Side-chain substitutions in a minibinder against a clostridial CdiA-CT protein

The target is a bacterial CdiA-CT RNase A domain-containing protein from Clostridium.

Target sequence: MENKVQGNENEGTAEAVNILKNVGDDILDVMESSGGHTLDRHVGKSKEYLIERTKKLKGKGATTYISKETATKSVKDVLSKNSNDIVEWLNNSTDARLTIKTEHSFDVGSGVLKNTDTLAEGLRKTVTAIERTNDNELGFRIITSYPVFN

Starting binder sequence: NVAAFMAALYRLIQIMKPILFDRFRAEGLSEEEAYERAFEELRPFYREVAGAFFRANGIKARPSDRPSSYR

Folding the sequences together gives this model.
Amino acid sequence: MENKVQGNENEGTAEAVNILKNVGDDILDVMESSGGHTLDRHVGKSKEYLIERTKKLKGKGATTYISKETATKSVKDVLSKNSNDIVEWLNNSTDARLTIKTEHSFDVGSGVLKNTDTLAEGLRKTVTAIERTNDNELGFRIITSYPVFN
Amino acid sequence: NVAAFMAALYRLIQIMKPILFDRFRAEGLSEEEAYERAFEELRPFYREVAGAFFRANGIKARPSDRPSSYR
């Protein structure tokens, strides 16, 4: 009486989780090529850039990952820590998008609060928005990922 | 299930990428150029396969050319 169909789907689901925990160092390049803008908007931005961006954004302020290397490490951590939630969304949600909040054990970036000229460093939280796509090998794109204030 | 299908497709693409990369390197492209060409060569393949799977299962997916309203 073994449920072979159930077992095969469990193996595929477990494999998807494993893939998300072990994505390659090219993840942000894949996502940018798939319509994401993390690298363009949220990586290695200067304090002056952030000050100007705060004038256009809703919310507390504007942020940046320290570098492409840090952004990559951070996004790999987002996918790893949230792998079960992402797979659940892929399989069982009708929503086109999922927003993921993650706390990291390391510094991811810095930001400027609205109406200040002070760079806040040592941010450890991120927001990552994903959307279903057929435009990459993962089945979803990271529309954007950026640090948020503690 | 969608996640199982995408895992299988991902694994296949990870086998194919280094083969194409090595071919483009042999043609004289730099590492960066060969990587980009291998990715772009595979894009129509996974677009067609994943697209067909999504359509067969009533799953709506957004193309990458939509203007983004996100930060």

All complexes described here are computed models, and the binding outcomes drawn from them are predictions, not measurements.

In round 1, the binder substitution R43A is predicted to diminish binding greatly. From helix 2, Arg43 forms a salt bridge with target Asp135 and hydrogen bonds to the backbone of target Ser33 and Asp135. Alanine can supply none of these, which may explain the loss, although the variant cannot be placed reliably on the target. The starting design remains the incumbent, the best design so far.

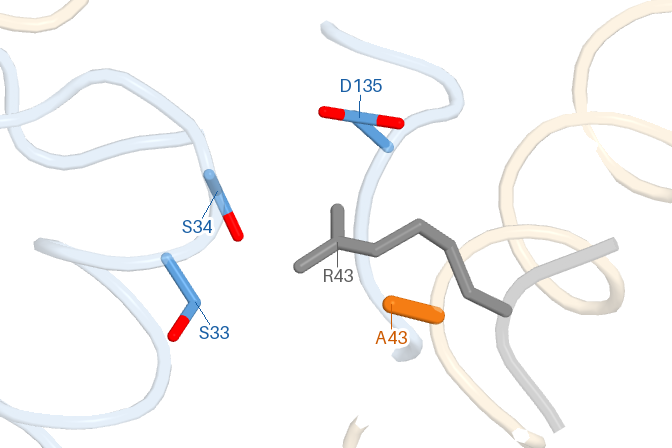
R43A, overlaid on the earlier pose, with the old side chain gray, the new one orange, and target Ser33, Ser34 and Asp135 blue. The close-ups each come from a single predicted structure, whose polar contacts are dashed; the text counts only contacts that most of the models share.

Round 2 tests E40N, which leaves predicted binding about the same. Neither side chain makes a lasting target contact from this helix 2 position. Binder Arg43 loses its salt bridge, suggesting that its value goes beyond charge pairing. The substitution is not kept.

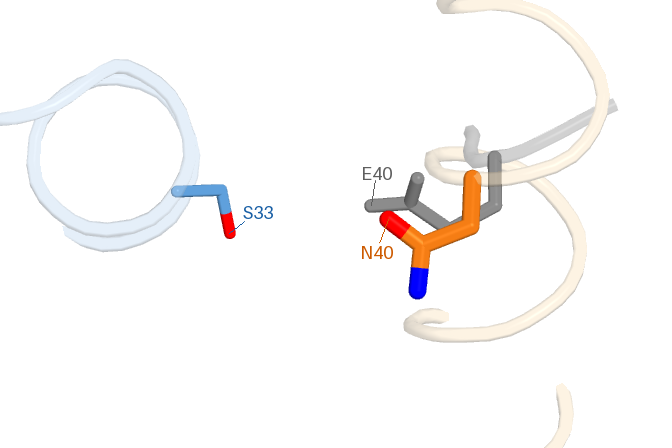
E40N, shown with target Ser33.

S64V/S68F, in round 3, is predicted to diminish binding sharply. In the binder's C-terminal loop, Ser64 rests against target Ser34 and hydrogen bonds to Asp135, while Ser68 only grazes target His37, Arg41 and Ile143. Both replacements trade a hydroxyl for hydrophobic bulk, but with no dependable model of the complex, neither can be singled out. Both serines stay.

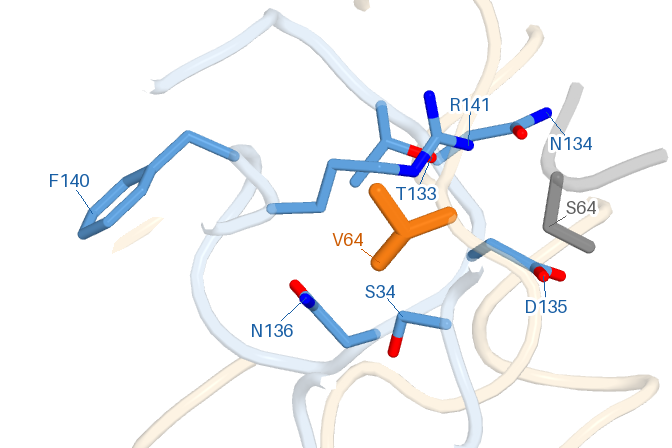
S64V, superimposed on the earlier pose, with target Ser34, Asp135 and Arg141.

Round 4 introduces A7V/I13S/F54Y, which is predicted to boost binding. In helix 1, Val7 keeps alanine's contacts with target Glu15 and Ala16 and also reaches Ile19, while Ser13 lies against target Glu137 as isoleucine did. In helix 2, Tyr54 exchanges phenylalanine's packing against target Thr133 and Asn134 for contact with Gly139, including a hydrogen bond to its backbone. The added nonpolar contact and the tyrosine hydroxyl are both plausible contributors. All three substitutions enter the incumbent.

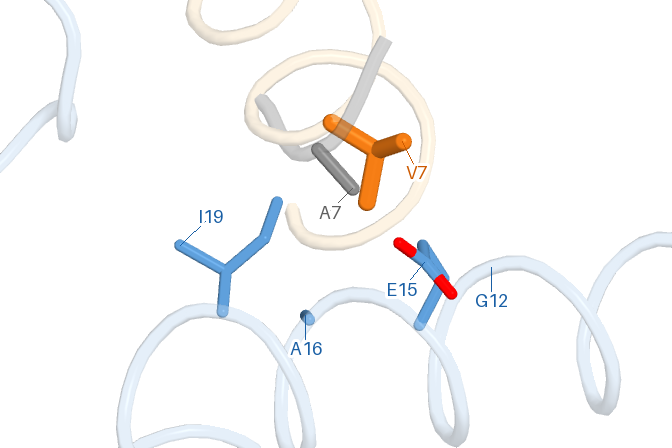
A7V beside target Glu15, Ala16 and Ile19.

In round 5, F39R/A50S is predicted to boost binding further. Phe39 of helix 2 lay against target Ser33 and Asn136; arginine instead meets Asp29 and Val30 and hydrogen bonds to Ser33. A long cationic side chain may suit this acidic neighborhood, though no salt bridge appears. Ser50, on the same helix, preserves alanine's contact with target Asn134. Elsewhere, binder Met6 gains contact with target Leu20, and binder Arg43 trades its salt bridge to target Asp135 for packing. The pair is carried forward.

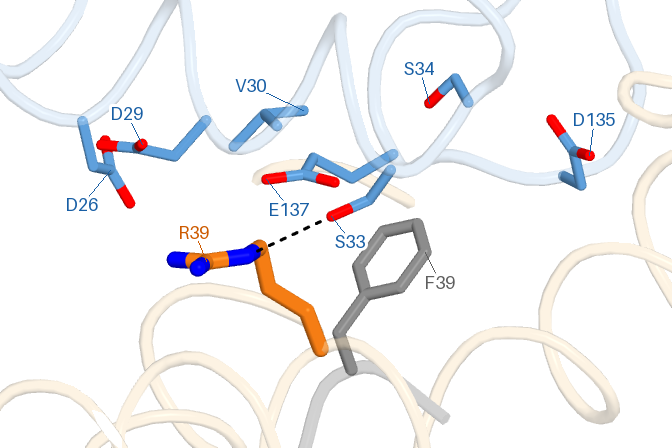
F39R among target Asp29, Val30 and Ser33.

R39A, tested alone in round 6, is predicted to diminish binding. Alanine gives up the contacts with target Asp29, Val30 and Ser33, and binder Tyr54 loses its hydrogen bond to target Gly139. This supports a contribution from arginine's reach, without establishing its share of the previous gain. Arg39 is retained.

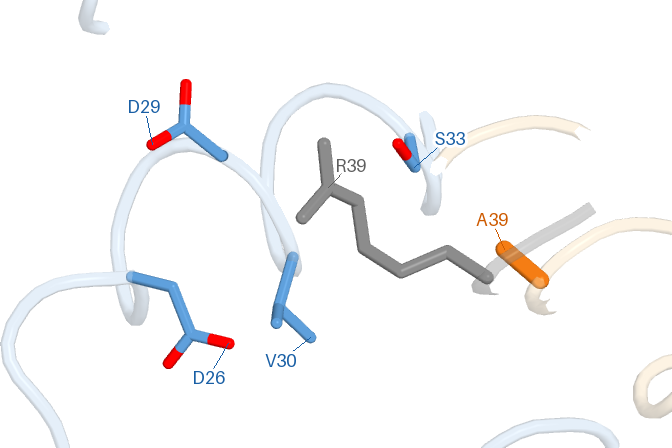
R39A with target Asp29, Val30 and Ser33.

Round 7 makes the C-terminal substitution R71Y, with little change in predicted binding. Tyrosine maintains the packing against target Leu57 and Tyr146, adds His42 and Arg53, and hydrogen bonds to the backbone of Thr63 instead of Gly61. The binder's main chain bonds to target His37, His42 and Thr144 in both cases, which may explain the tolerance. The incumbent stands.

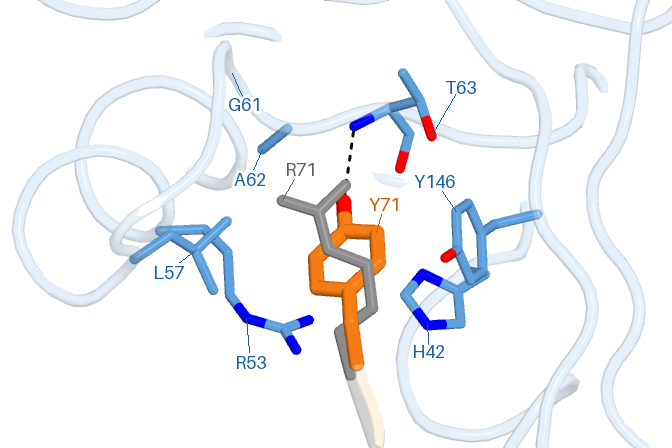
R71Y amid target His42, Arg53, Leu57 and Tyr146.

For A3L/Q14Y/Y70S, round 8 predicts greatly diminished binding. In helix 1, Leu3 packs against target Gly12, Thr13, Val87 and Asn91, but the backbone hydrogen bonds from binder positions 2 and 3 to Asn91 disappear. Position 14 has no persistent contact before or after. In the loop, Ser70 still hydrogen bonds to target His37 and Arg41 but lacks the ring that covered Arg97, Ala129, Ile143 and Thr144. Either end of the binder could be responsible, and the set is discarded.

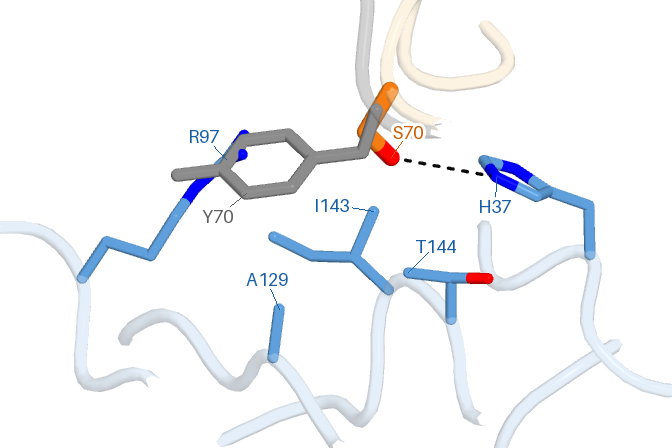
Y70S with target His37, Arg97, Ala129, Ile143 and Thr144.

M6F/S50K, in round 9, is predicted to diminish binding severely. Met6 of helix 1 fits among target Ala16, Ile19, Leu20 and Leu138. Phenylalanine keeps only Leu138 of these and meets Glu137 and Gly139, perhaps because a rigid ring cannot follow methionine's flexible path. Lys50 adds hydrogen bonds to target Asn134 and the Thr133 backbone, while binder Tyr54 loses contact with that asparagine. Lost hydrophobic packing may outweigh the new bonds, but the effects are not separated. Neither substitution is kept.

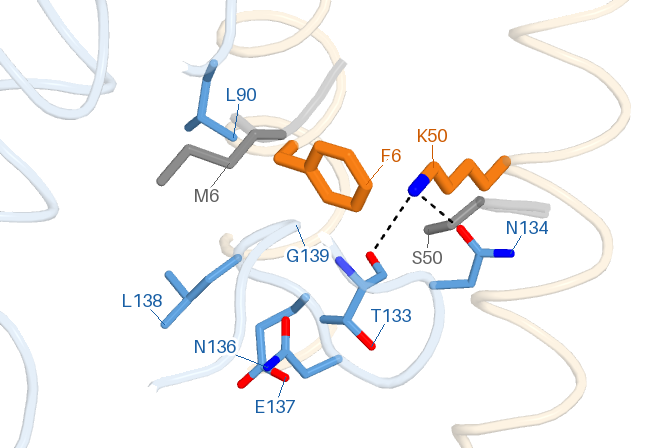
M6F/S50K with target Thr133, Asn134, Glu137, Leu138 and Gly139.

Round 10 tries Y10N, which is predicted to diminish binding. Tyr10 of helix 1 spans target Ile19, Glu137 and Leu138, whereas asparagine touches only Ile19. The broad aromatic surface appears to matter, and the return of binder Arg43's salt bridge does not compensate. Tyr10 stays.

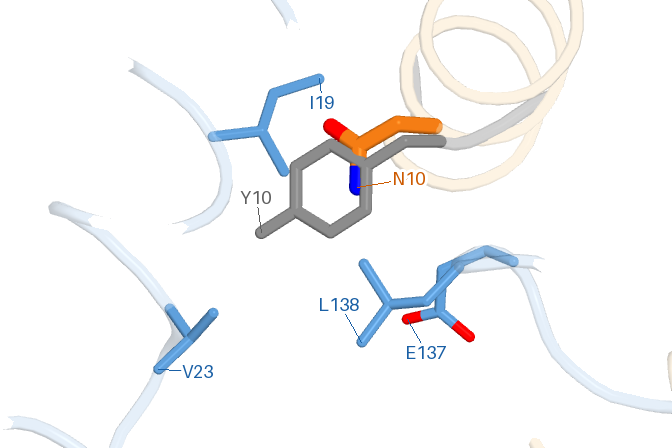
Y10N beside target Ile19, Glu137 and Leu138.

In round 11, P63N is predicted to boost binding. The incumbent's loop proline only brushes target Arg141; asparagine bonds to it through the main chain and packs against target Asp135. Nearby, the backbones of binder Arg62 and Arg66 gain hydrogen bonds to target Asn134 and Arg141, respectively. Removing proline's constraint may let the loop settle more closely on the target. This variant becomes the incumbent.

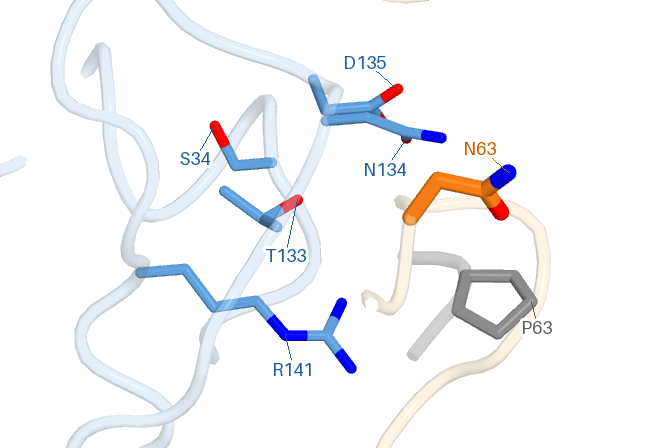
P63N near target Asn134, Asp135 and Arg141.

Round 12 combines V2E/S13I/R39Y and is predicted to diminish binding greatly. Val2 of helix 1 packed against target Leu90 and made a backbone hydrogen bond to Asn91; glutamate exchanges both for a salt bridge with target Arg132. Ile13 touches target Glu137, as serine did. Tyr39 leaves target Asp29 and Val30 for Ser33 and the Asp135 backbone, and binder Tyr54 loses its hydrogen bond to target Gly139. The new polar contacts seem a poor exchange, though no single cause is isolated. The incumbent is unchanged.

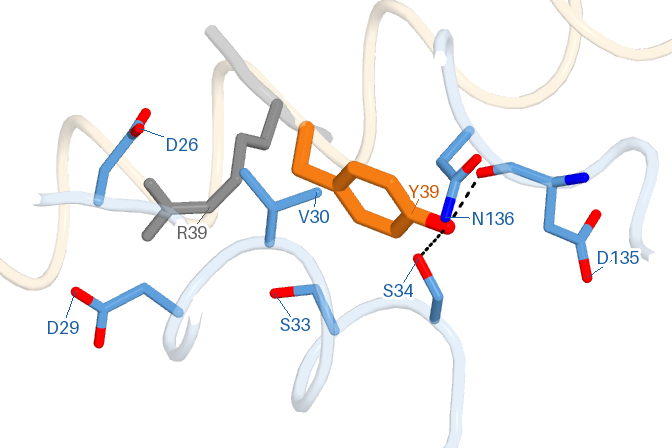
R39Y among target Asp29, Val30, Ser33 and Asp135.

With K17R/K60E, in round 13, predicted binding is essentially unaltered. Arg17 reproduces lysine's salt bridges from helix 1 to target Asp26 and Glu137, and loop position 60 scarcely reaches target Arg132 with either charge. Binder Tyr70 and Arg71 lose backbone bonds to target His37 at no evident cost. The pair is not adopted.

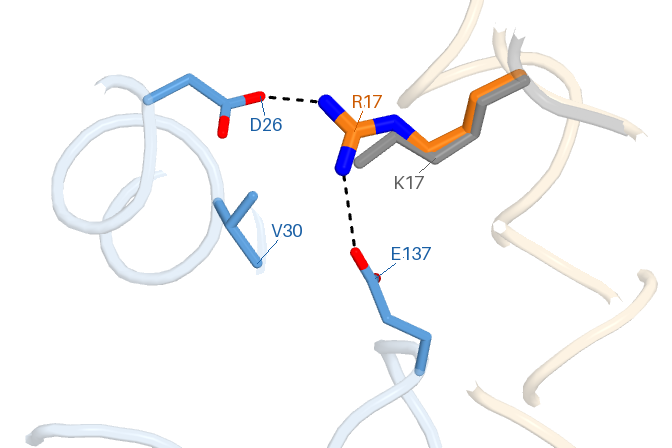
K17R with target Asp26, Val30 and Glu137.

Round 14 isolates K60E, which is also predicted to be neutral for binding. Contact with target Arg132 remains marginal, so the charge reversal yields no salt bridge. Binder Ser68 loses a hydrogen bond to target Arg97, and the incumbent keeps Lys60.

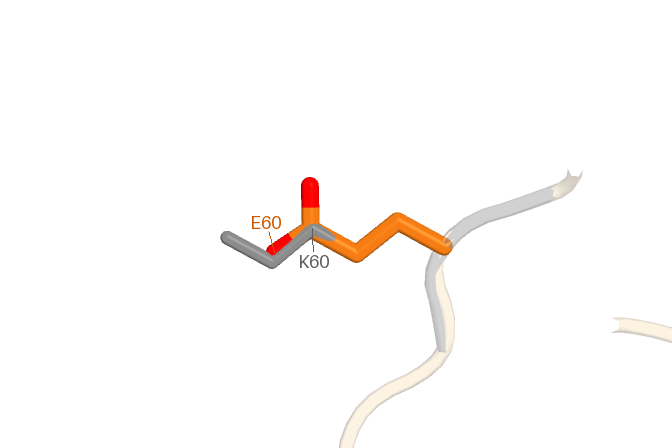
K60E, with no target residue near enough to draw.

R66K, in round 15, makes no appreciable difference to predicted binding. Both residues bond to target Arg141 through the loop's backbone, which plausibly makes them interchangeable. Binder Ser68 again loses its hydrogen bond, and the substitution is not kept.

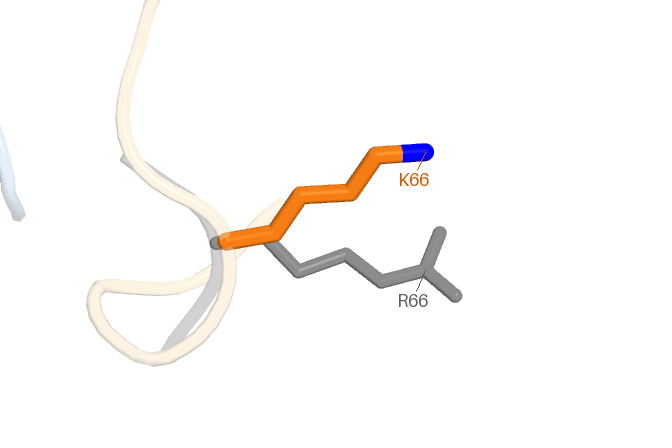
R66K, with no target residue within drawing range.

In round 16, K17R/R37K leaves predicted binding level with the incumbent's. The salt bridges from position 17 to target Asp26 and Glu137 persist, and position 37 in helix 2 has no stable target contact with either side chain. Binder Ser68's hydrogen bond once more seems dispensable. Neither substitution is carried forward.

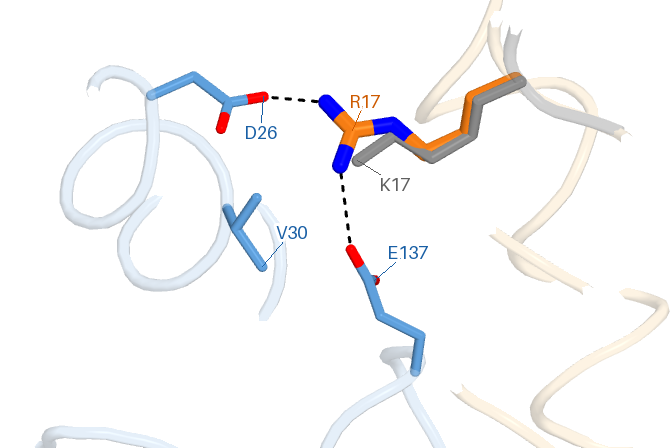
K17R alongside target Asp26, Val30 and Glu137.

The best design overall is therefore that of round 11, carrying A7V/I13S/F39R/A50S/F54Y/P63N. Together these substitutions are predicted to boost binding greatly over the start, with a confidently modeled interface.

Final binder sequence: NVAAFMVALYRLSQIMKPILFDRFRAEGLSEEEAYERAREELRPFYREVSGAFYRANGIKARNSDRPSSYR

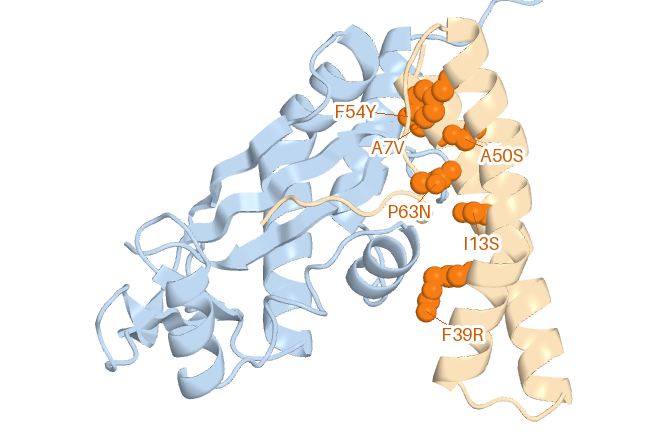
The final complex, with the target pale blue, the binder pale orange, and side chains that differ from the start as orange spheres.

Along binder helix 1, the predictions favor hydrophobic coverage: Val2 against target Leu90, and flexible Met6, compact Val7 and aromatic Tyr10 over the patch formed by target Ala16, Ile19, Leu20 and Leu138. At position 17, either lysine or arginine bridges target Asp26 and Glu137. On helix 2, they favor long arginines at 39 and 43, facing target Asp29, Val30, Ser33 and Asp135, and a tyrosine at 54 that reaches the target backbone. In the loop, they favor asparagine over proline at 63, a small polar Ser64, and a ring at 70 against target Ala129 and Ile143. The preferences at binder positions 2, 6, 7, 54, 64 and 70 rest on combined substitutions and are less certain.

The predictions argue against shortening binder residues 10, 39 or 43 and, more tentatively, against adding hydrophobic bulk at the loop serines 64 and 68 or giving up nonpolar packing for new polar bonds. Little is gained by the substitutions tried where the binder hardly meets the target or holds it mainly through its backbone.